Side-chain changes in a minibinder against a DUF2218 protein

A phenylalanine on a helix stood out at this binding site, a large nonpolar ring on a surface rich in arginine and lysine. It belonged to the target, a DUF2218 domain-containing protein from Corynebacterium.

Target sequence: MGRLPAMTKSIAHVSTERPGRYGKQLASHFSAKIEAWWDADSETGHCVFDREGARGTLDLAVDPGALVLDIDAAEEDLDGLENVVARHLVGFGKKDGLKVAFVRVDGSAGLSFAPEDLPAKRG

The starting minibinder had 86 residues and met the target through two helices.

Starting sequence: MSKAEIRKKLRKAIKDFYSDKAFWKKTKRLLKATIKALAAAKKAGSSKKKVADLELQVEMDRDEIEYIENIMEELEVLIEKLQALL

The two are predicted to dock like this:
């Protein structure tokens, strides 16, 4: 059996006036644990995830007024990757009210995540 | 869930907590260094771009610390819950 799993995409456009700032922070955070980088000149980045249930890649790019999150993974890994990426980004961007809504390649909705979906603080 | 499964999850949660605490300590040291570099850059009359880059890094370090603290709080709650099941 030499066939690789079929790869698909899930994409989110995260509205923010500071897309480069959040793209840089997201890639920098992940670079402590995985292959990840951010290129300030092109305002793009790349992260390679290799954990069970969340294997694949994230490409980061800046559009006017938005950070673009572009996940490439096998279908069974989309839920895990969407959750990891969205949870981190929304957590970093609480003060800016960042919200993430992924749309999968077939047009169906992926994960939606907003500040109210973060765990409540104790105190 | 069996007690063996609970103990496995508990060991993982504790490992994750101390890993995050180490990262938290590192990020606090980086924040202190960046604040010092920002003050020095302002005193030296450094370029607007250099000062702005350092100010952004301070903001990023503070947001990172807050995120790690929230994750550590979540892990503390999970650890307490798992311990109560034993």
């Amino acid at each position: 059996m030499g066939r690789l799993p079929a790869m698909t995409k899930s994409i989110a456009h995260v509205s923010t006036e500071r897309p480069g700032r959040y793209g840089k922070q997201l890639a920098s955070h992940f670079s402590a644990k995985i292959e990840a980088w951010w290129d300030a000149d092109s305002e793009t980045g790349h992260c390679v995830f290799d954990r069970e249930g969340a294997r694949g890649t994230l490409d980061l790019a800046v559009d006017p007024g938005a950070l673009v999150l572009d996940i490439d993974a096998a279908e069974e890994d989309l839920d895990g990757l969407e959750n990891v990426v969205a949870r981190h980004l929304v957590g970093f961007g609480k003060k800016d009210g960042l919200k993430v809504a992924f749309v999968r390649v077939d047009g169906s909705a992926g994960l939606s995540f907003a500040p109210e979906d973060l765990p409540a603080k104790r105190g | 869930m069996s007690k063996a499964e609970i103990r496995k999850k508990l060991r993982k949660a504790i490992k994750d907590f101390y890993s995050d605490k180490a990262f938290w300590k590192k990020t606090k040291r980086l924040l202190k260094a960046t604040i010092k570099a920002l003050a020095a850059a302002k005193k030296a009359g450094s370029s607007k771009k250099k000062v702005a880059d350092l100010e952004l890094q301070v903001e990023m370090d503070r947001d990172e610390i807050e995120y790690i603290e929230n994750i550590m709080e979540e892990l503390e709650v999970l650890i307490e819950k798992l311990q109560a099941l034993l």

Every structure and every verdict on binding here came from computation, not measurement. Each design was made from and compared with the baseline, the best design up to that point.

The first design made L56A in the binder's second helix, where Leu56 lay against target Arg21. Predicted binding was reduced, and the mutation was dropped. No reliable pose emerged, but alanine may have been too short to cover the nonpolar stem of the arginine.

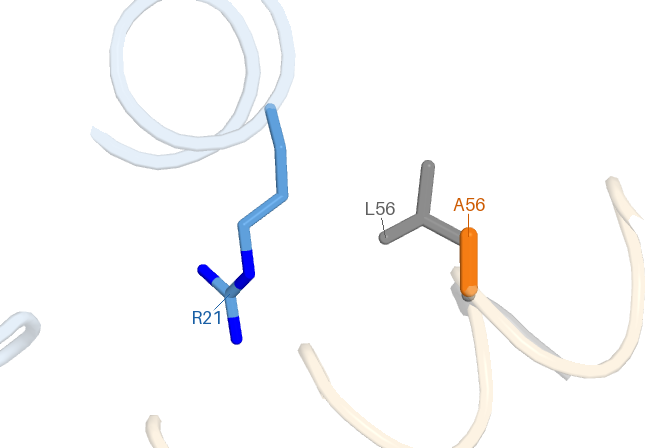
L56A is shown near target Arg21, with the old side chain gray, the new one orange and the target's residues blue. Each close-up shows one of several predicted models, with close polar atoms joined by dashes; the discussion ignores those that don't recur across predictions.

Next came E59Y with Y67D. Binder Glu59 had formed salt bridges with target Arg18, Arg21 and Lys95, while binder Tyr67 rested against target His29, His88, Gly91 and Phe92. The pair was predicted to impair binding. The pose was uncertain, and although losing the Glu59 salt bridges could have been costly, neither mutation could be blamed alone.

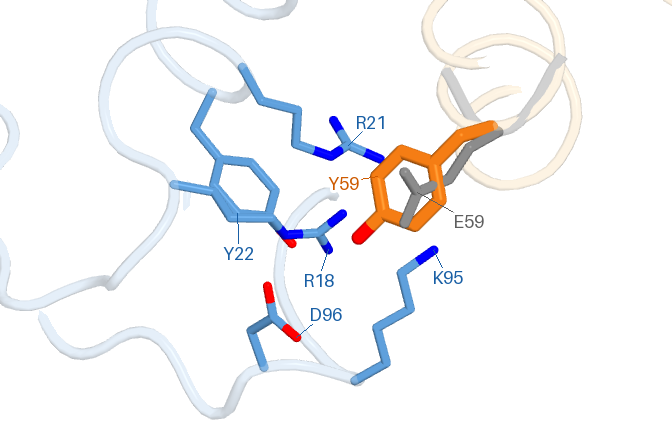
E59Y is overlaid on the baseline pose near target Arg18, Arg21 and Lys95.

Another design combined M60Q and E64K. Binder Met60 had nestled against target Arg21, Lys24 and Gln25, and binder Glu64 had hydrogen-bonded to target His29 and touched target Phe92. Together the mutations were expected to hurt. Without a dependable pose, the added polarity and the reversed charge both remained possible causes.

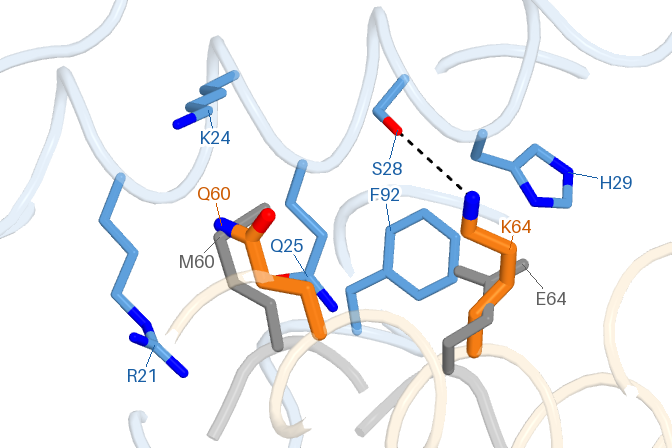
M60Q and E64K appear with target Arg21, Lys24, Gln25, His29 and Phe92.

M60L changed only the methionine lying against target Arg21, Lys24 and Gln25. It was predicted to diminish binding. The new contacts were unresolved, but since leucine is also nonpolar, methionine's longer, unbranched shape may have mattered.

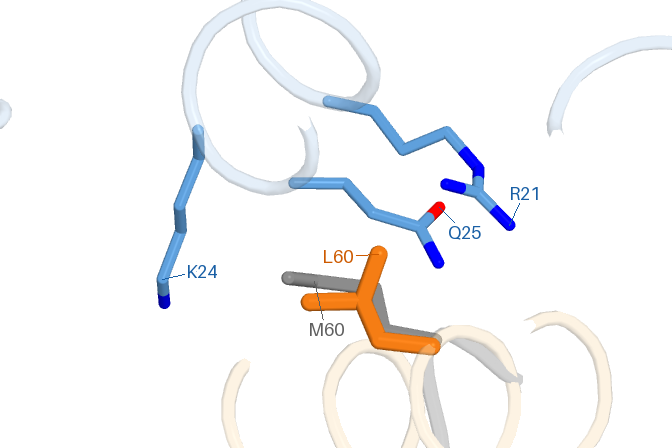
M60L is overlaid on the baseline pose near target Arg21, Lys24 and Gln25.

In the binder's first helix, F23Q replaced a ring that leaned on target Ala32. Predicted binding was improved, and this design became the baseline. Gln23 only grazed that alanine, and binder Glu66 and Asn70 lost their contacts with target Lys121. The contacts did not explain the gain, though a polar side chain may have suited this spot better.

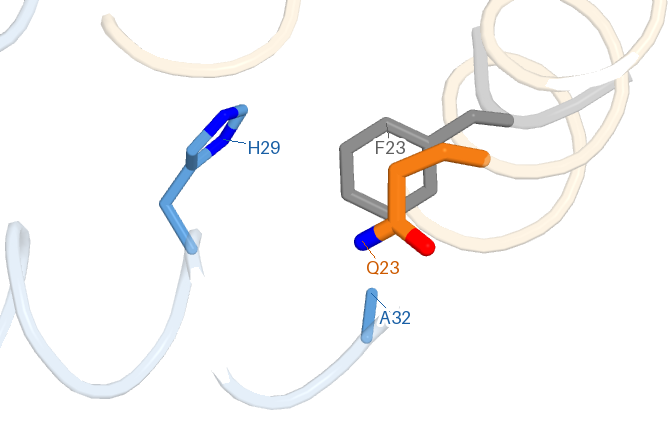
F23Q is shown beside target His29 and Ala32.

E64K then appeared alone, replacing the glutamate that met target His29 and Phe92. Predicted binding was essentially unchanged, so the baseline kept Glu64. Lys64 still touched the phenylalanine but left the histidine, and binder Met60 and Tyr67 each lost some contact. This tolerance suggested that M60Q had been the costly half of the earlier pair, although the baseline differed.

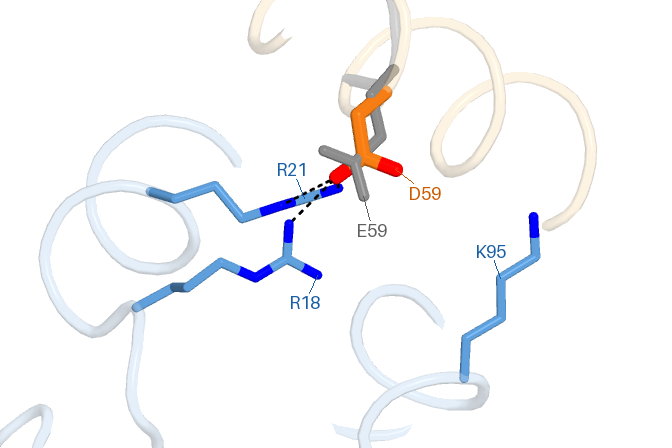

E59D is shown with target Arg18, Arg21 and Lys95.Just before that design, and from the same baseline, E59D had been paired with E73W. Binder Glu59 had bridged to target Arg18, Arg21 and Lys95, whereas binder Glu73 only brushed target Lys121 and Arg122. This pair was predicted to impair binding severely and was discarded. No pose could be trusted, so either the shorter acid or the bulky tryptophan might have been responsible. The contrast with E64K hinted that the binder's glutamates were not equally dispensable.



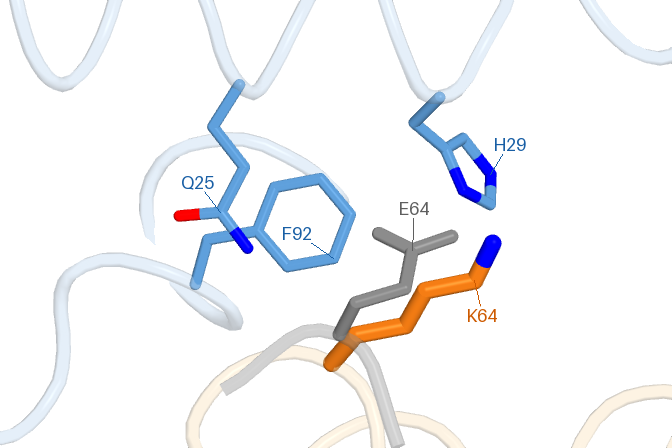
E64K is shown with target Gln25, His29 and Phe92.

E74D shortened a binder glutamate that paired with target Arg87 and touched target Pro119. The mutation was expected to hurt and was not kept. Asp74 stayed against the proline but lost the salt bridge, probably because its charge no longer reached the arginine.

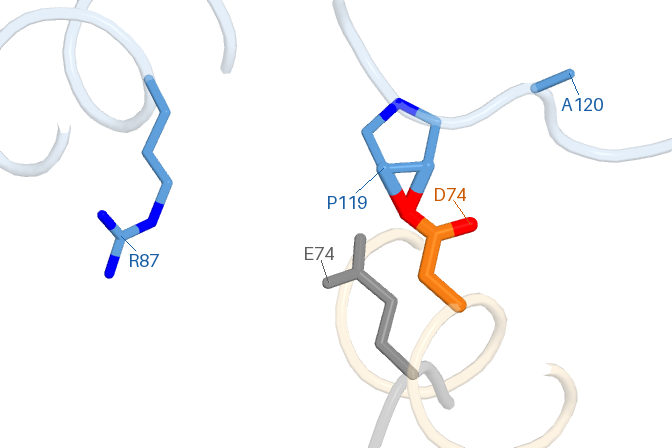
E74D appears beside target Arg87, Pro119 and Ala120.

Y67Q replaced the binder tyrosine that lay against target His29, His88, Gly91 and Phe92 and hydrogen-bonded to His88. It was predicted to boost binding greatly and joined F23Q in the baseline. Gln67 gave up His29 but kept the other packing, and it hydrogen-bonded to target Arg87 and the backbone of target His88. A flexible amide, able to both donate and accept hydrogen bonds, probably matched these polar groups better than the rigid ring had.

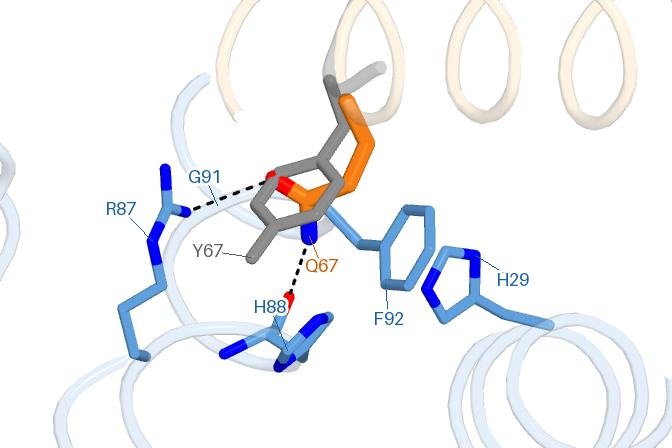
Y67Q is shown among target His29, Arg87, His88, Gly91 and Phe92.

M60H altered the binder methionine, which now rested on target Lys24 and Gln25 and made a backbone hydrogen bond to the latter. Predicted binding was sharply reduced. The binder could not be placed reliably, and a stiff, polar ring was plausibly a poor substitute for a pliable nonpolar chain.

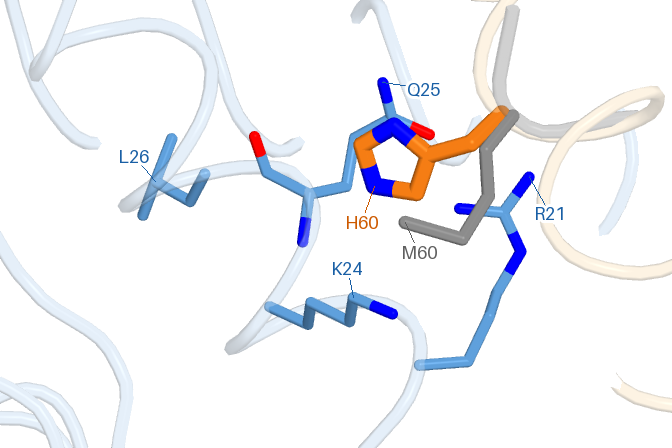
M60H is overlaid on the baseline pose near target Arg21, Lys24 and Gln25.

L56Q changed a binder leucine that by now only skimmed target Arg18 and Arg21. It was predicted to diminish binding greatly, and no clear pose resulted. Such light contact did not explain so large a loss, though both this design and L56A suggested a need for nonpolar bulk here.

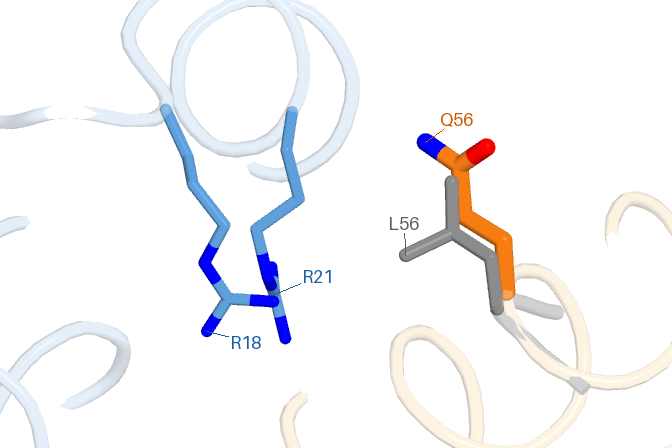
L56Q is overlaid on the baseline pose near target Arg18 and Arg21.

D63W replaced binder Asp63, which formed salt bridges with target Arg21 and Lys95. This was expected to hurt badly. The new contacts could not be determined, but tryptophan removed the complementary charge and may also have crowded the interface.

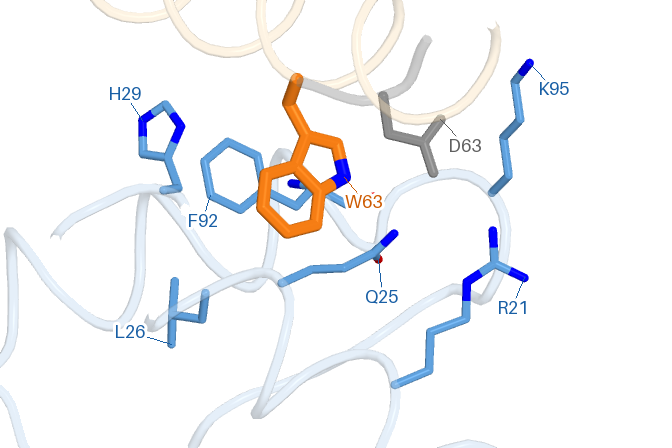
D63W appears with target Arg21, Gln25, His29, Phe92 and Lys95.

I68L and E73D came together. Binder Ile68 had scarcely reached target His29, while binder Glu73 lay against target Lys121 and hydrogen-bonded to the backbone of target Arg122. The pair was predicted to improve binding, and both mutations entered the baseline. Leu68 settled against His29, Asp73 kept only a glancing contact with Arg122, and binder Asp16 gained a salt bridge with target Arg51. Closer packing on the histidine may have helped, but neither mutation was tested alone.

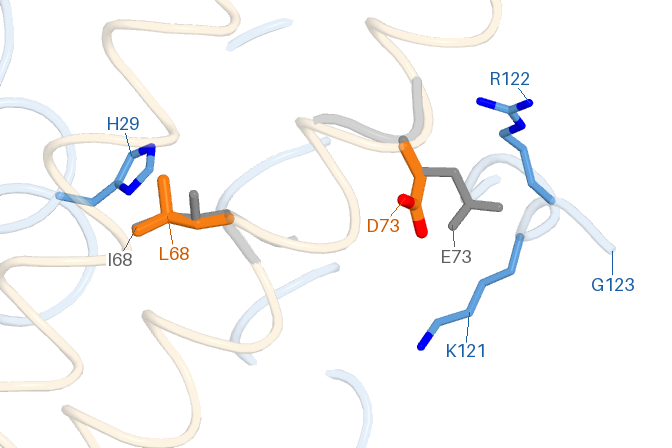
I68L and E73D are shown with target His29, Lys121 and Arg122.

D63V put a small nonpolar residue in place of the aspartate that bridged target Arg21 and Lys95. It was predicted to impair binding severely. In a shifted pose, Val63 touched target Gly91 and Phe92. Some packing appeared elsewhere, but binder Asp16 lost its salt bridge to target Arg51, as did binder Glu59 to target Arg18. Since valine fared badly too, lost charge seemed a likelier common cause than tryptophan's bulk.

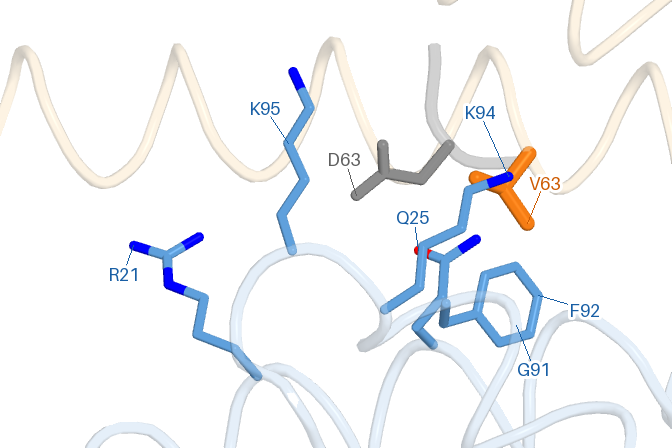
D63V is shown near target Arg21, Gly91, Phe92 and Lys95.

E59D with D63P changed both binder acids facing the target's cluster of Arg18, Arg21 and Lys95. Predicted binding was greatly reduced. The binder moved, leaving Asp59 paired only with target Lys95 and Pro63 against target Gly91 and Phe92. Shorter reach, lost charge and proline's tendency to disrupt a helix could all have contributed.

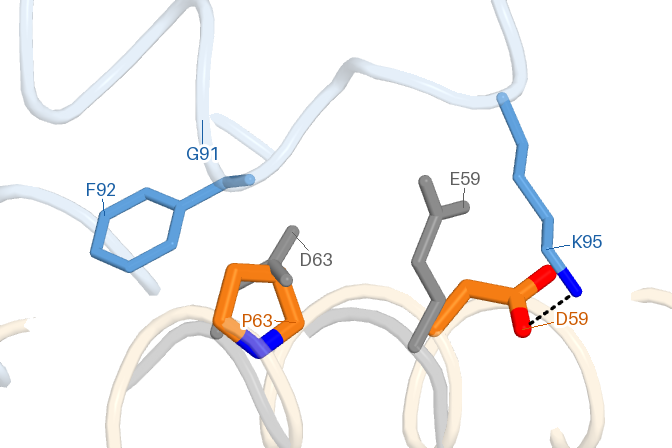
E59D and D63P appear near target Gly91, Phe92 and Lys95, with the old binder overlaid on the new pose.

M60D introduced an acid where methionine lay along target Lys24 and Gln25. It was expected to hurt considerably, and the pose was left undetermined. Even beside a lysine, negative charge apparently could not replace the packing of a long nonpolar chain.

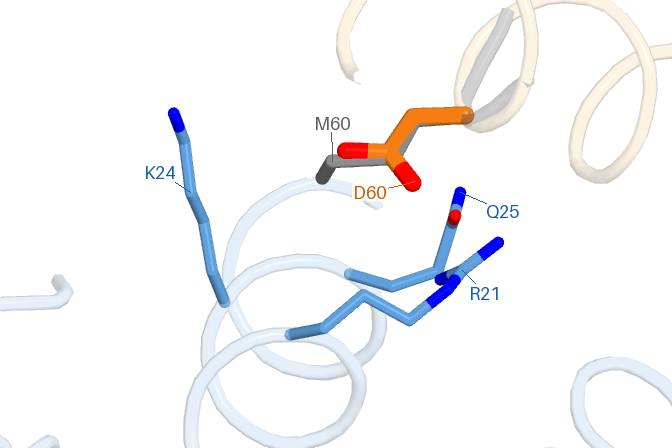
M60D is overlaid on the baseline pose near target Arg21, Lys24 and Gln25.

L56Q and M60L together changed the leucine that skimmed target Arg18 and Arg21 and the methionine on target Lys24 and Gln25. The pair was predicted to diminish binding sharply. The pose shifted, bringing Gln56 to target Pro119 and leaving Leu60 without a consistent partner. Each mutation had been unfavorable alone on an earlier baseline, so both may have contributed.

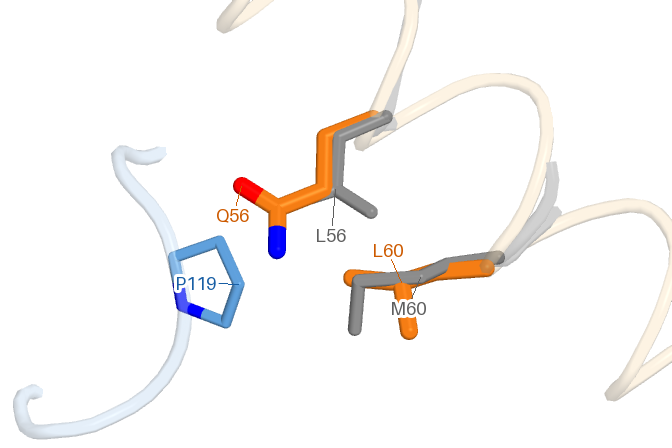
L56Q and M60L appear with target Pro119, with the old binder overlaid on the new pose.

The best design overall carried F23Q, Y67Q, I68L and E73D. Its predicted binding was greatly improved over the start, and its interface was modelled with confidence.

Final sequence: MSKAEIRKKLRKAIKDFYSDKAQWKKTKRLLKATIKALAAAKKAGSSKKKVADLELQVEMDRDEIEQLENIMDELEVLIEKLQALL

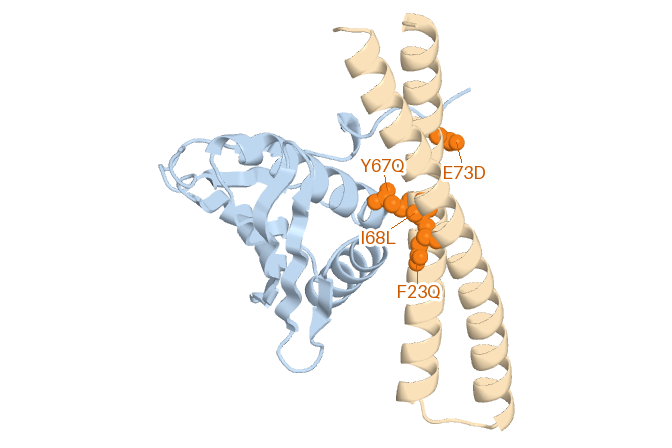
The final complex shows the target in pale blue and the binder in pale orange, with side chains that differ from the start as orange spheres.

The predictions favored an acidic second helix laid across this basic target. At its center, binder Glu59 and Asp63 paired with target Arg21 and Lys95, and Glu59 also reached target Arg18. Beside them, position 56 preferred leucine's nonpolar bulk, and position 60 preferred flexible methionine to every replacement tried. Position 67 favored a hydrogen-bonding glutamine near target Arg87 and His88, and position 74 needed glutamate's length to reach Arg87.

Around this core, the predictions favored glutamine over phenylalanine at binder position 23, and Leu68 with Asp73 as a pair, while position 64 tolerated lysine. They argued against removing the charge at 63, shortening the acid at 74, making 56 small or polar, and putting a branched or polar side chain at 60.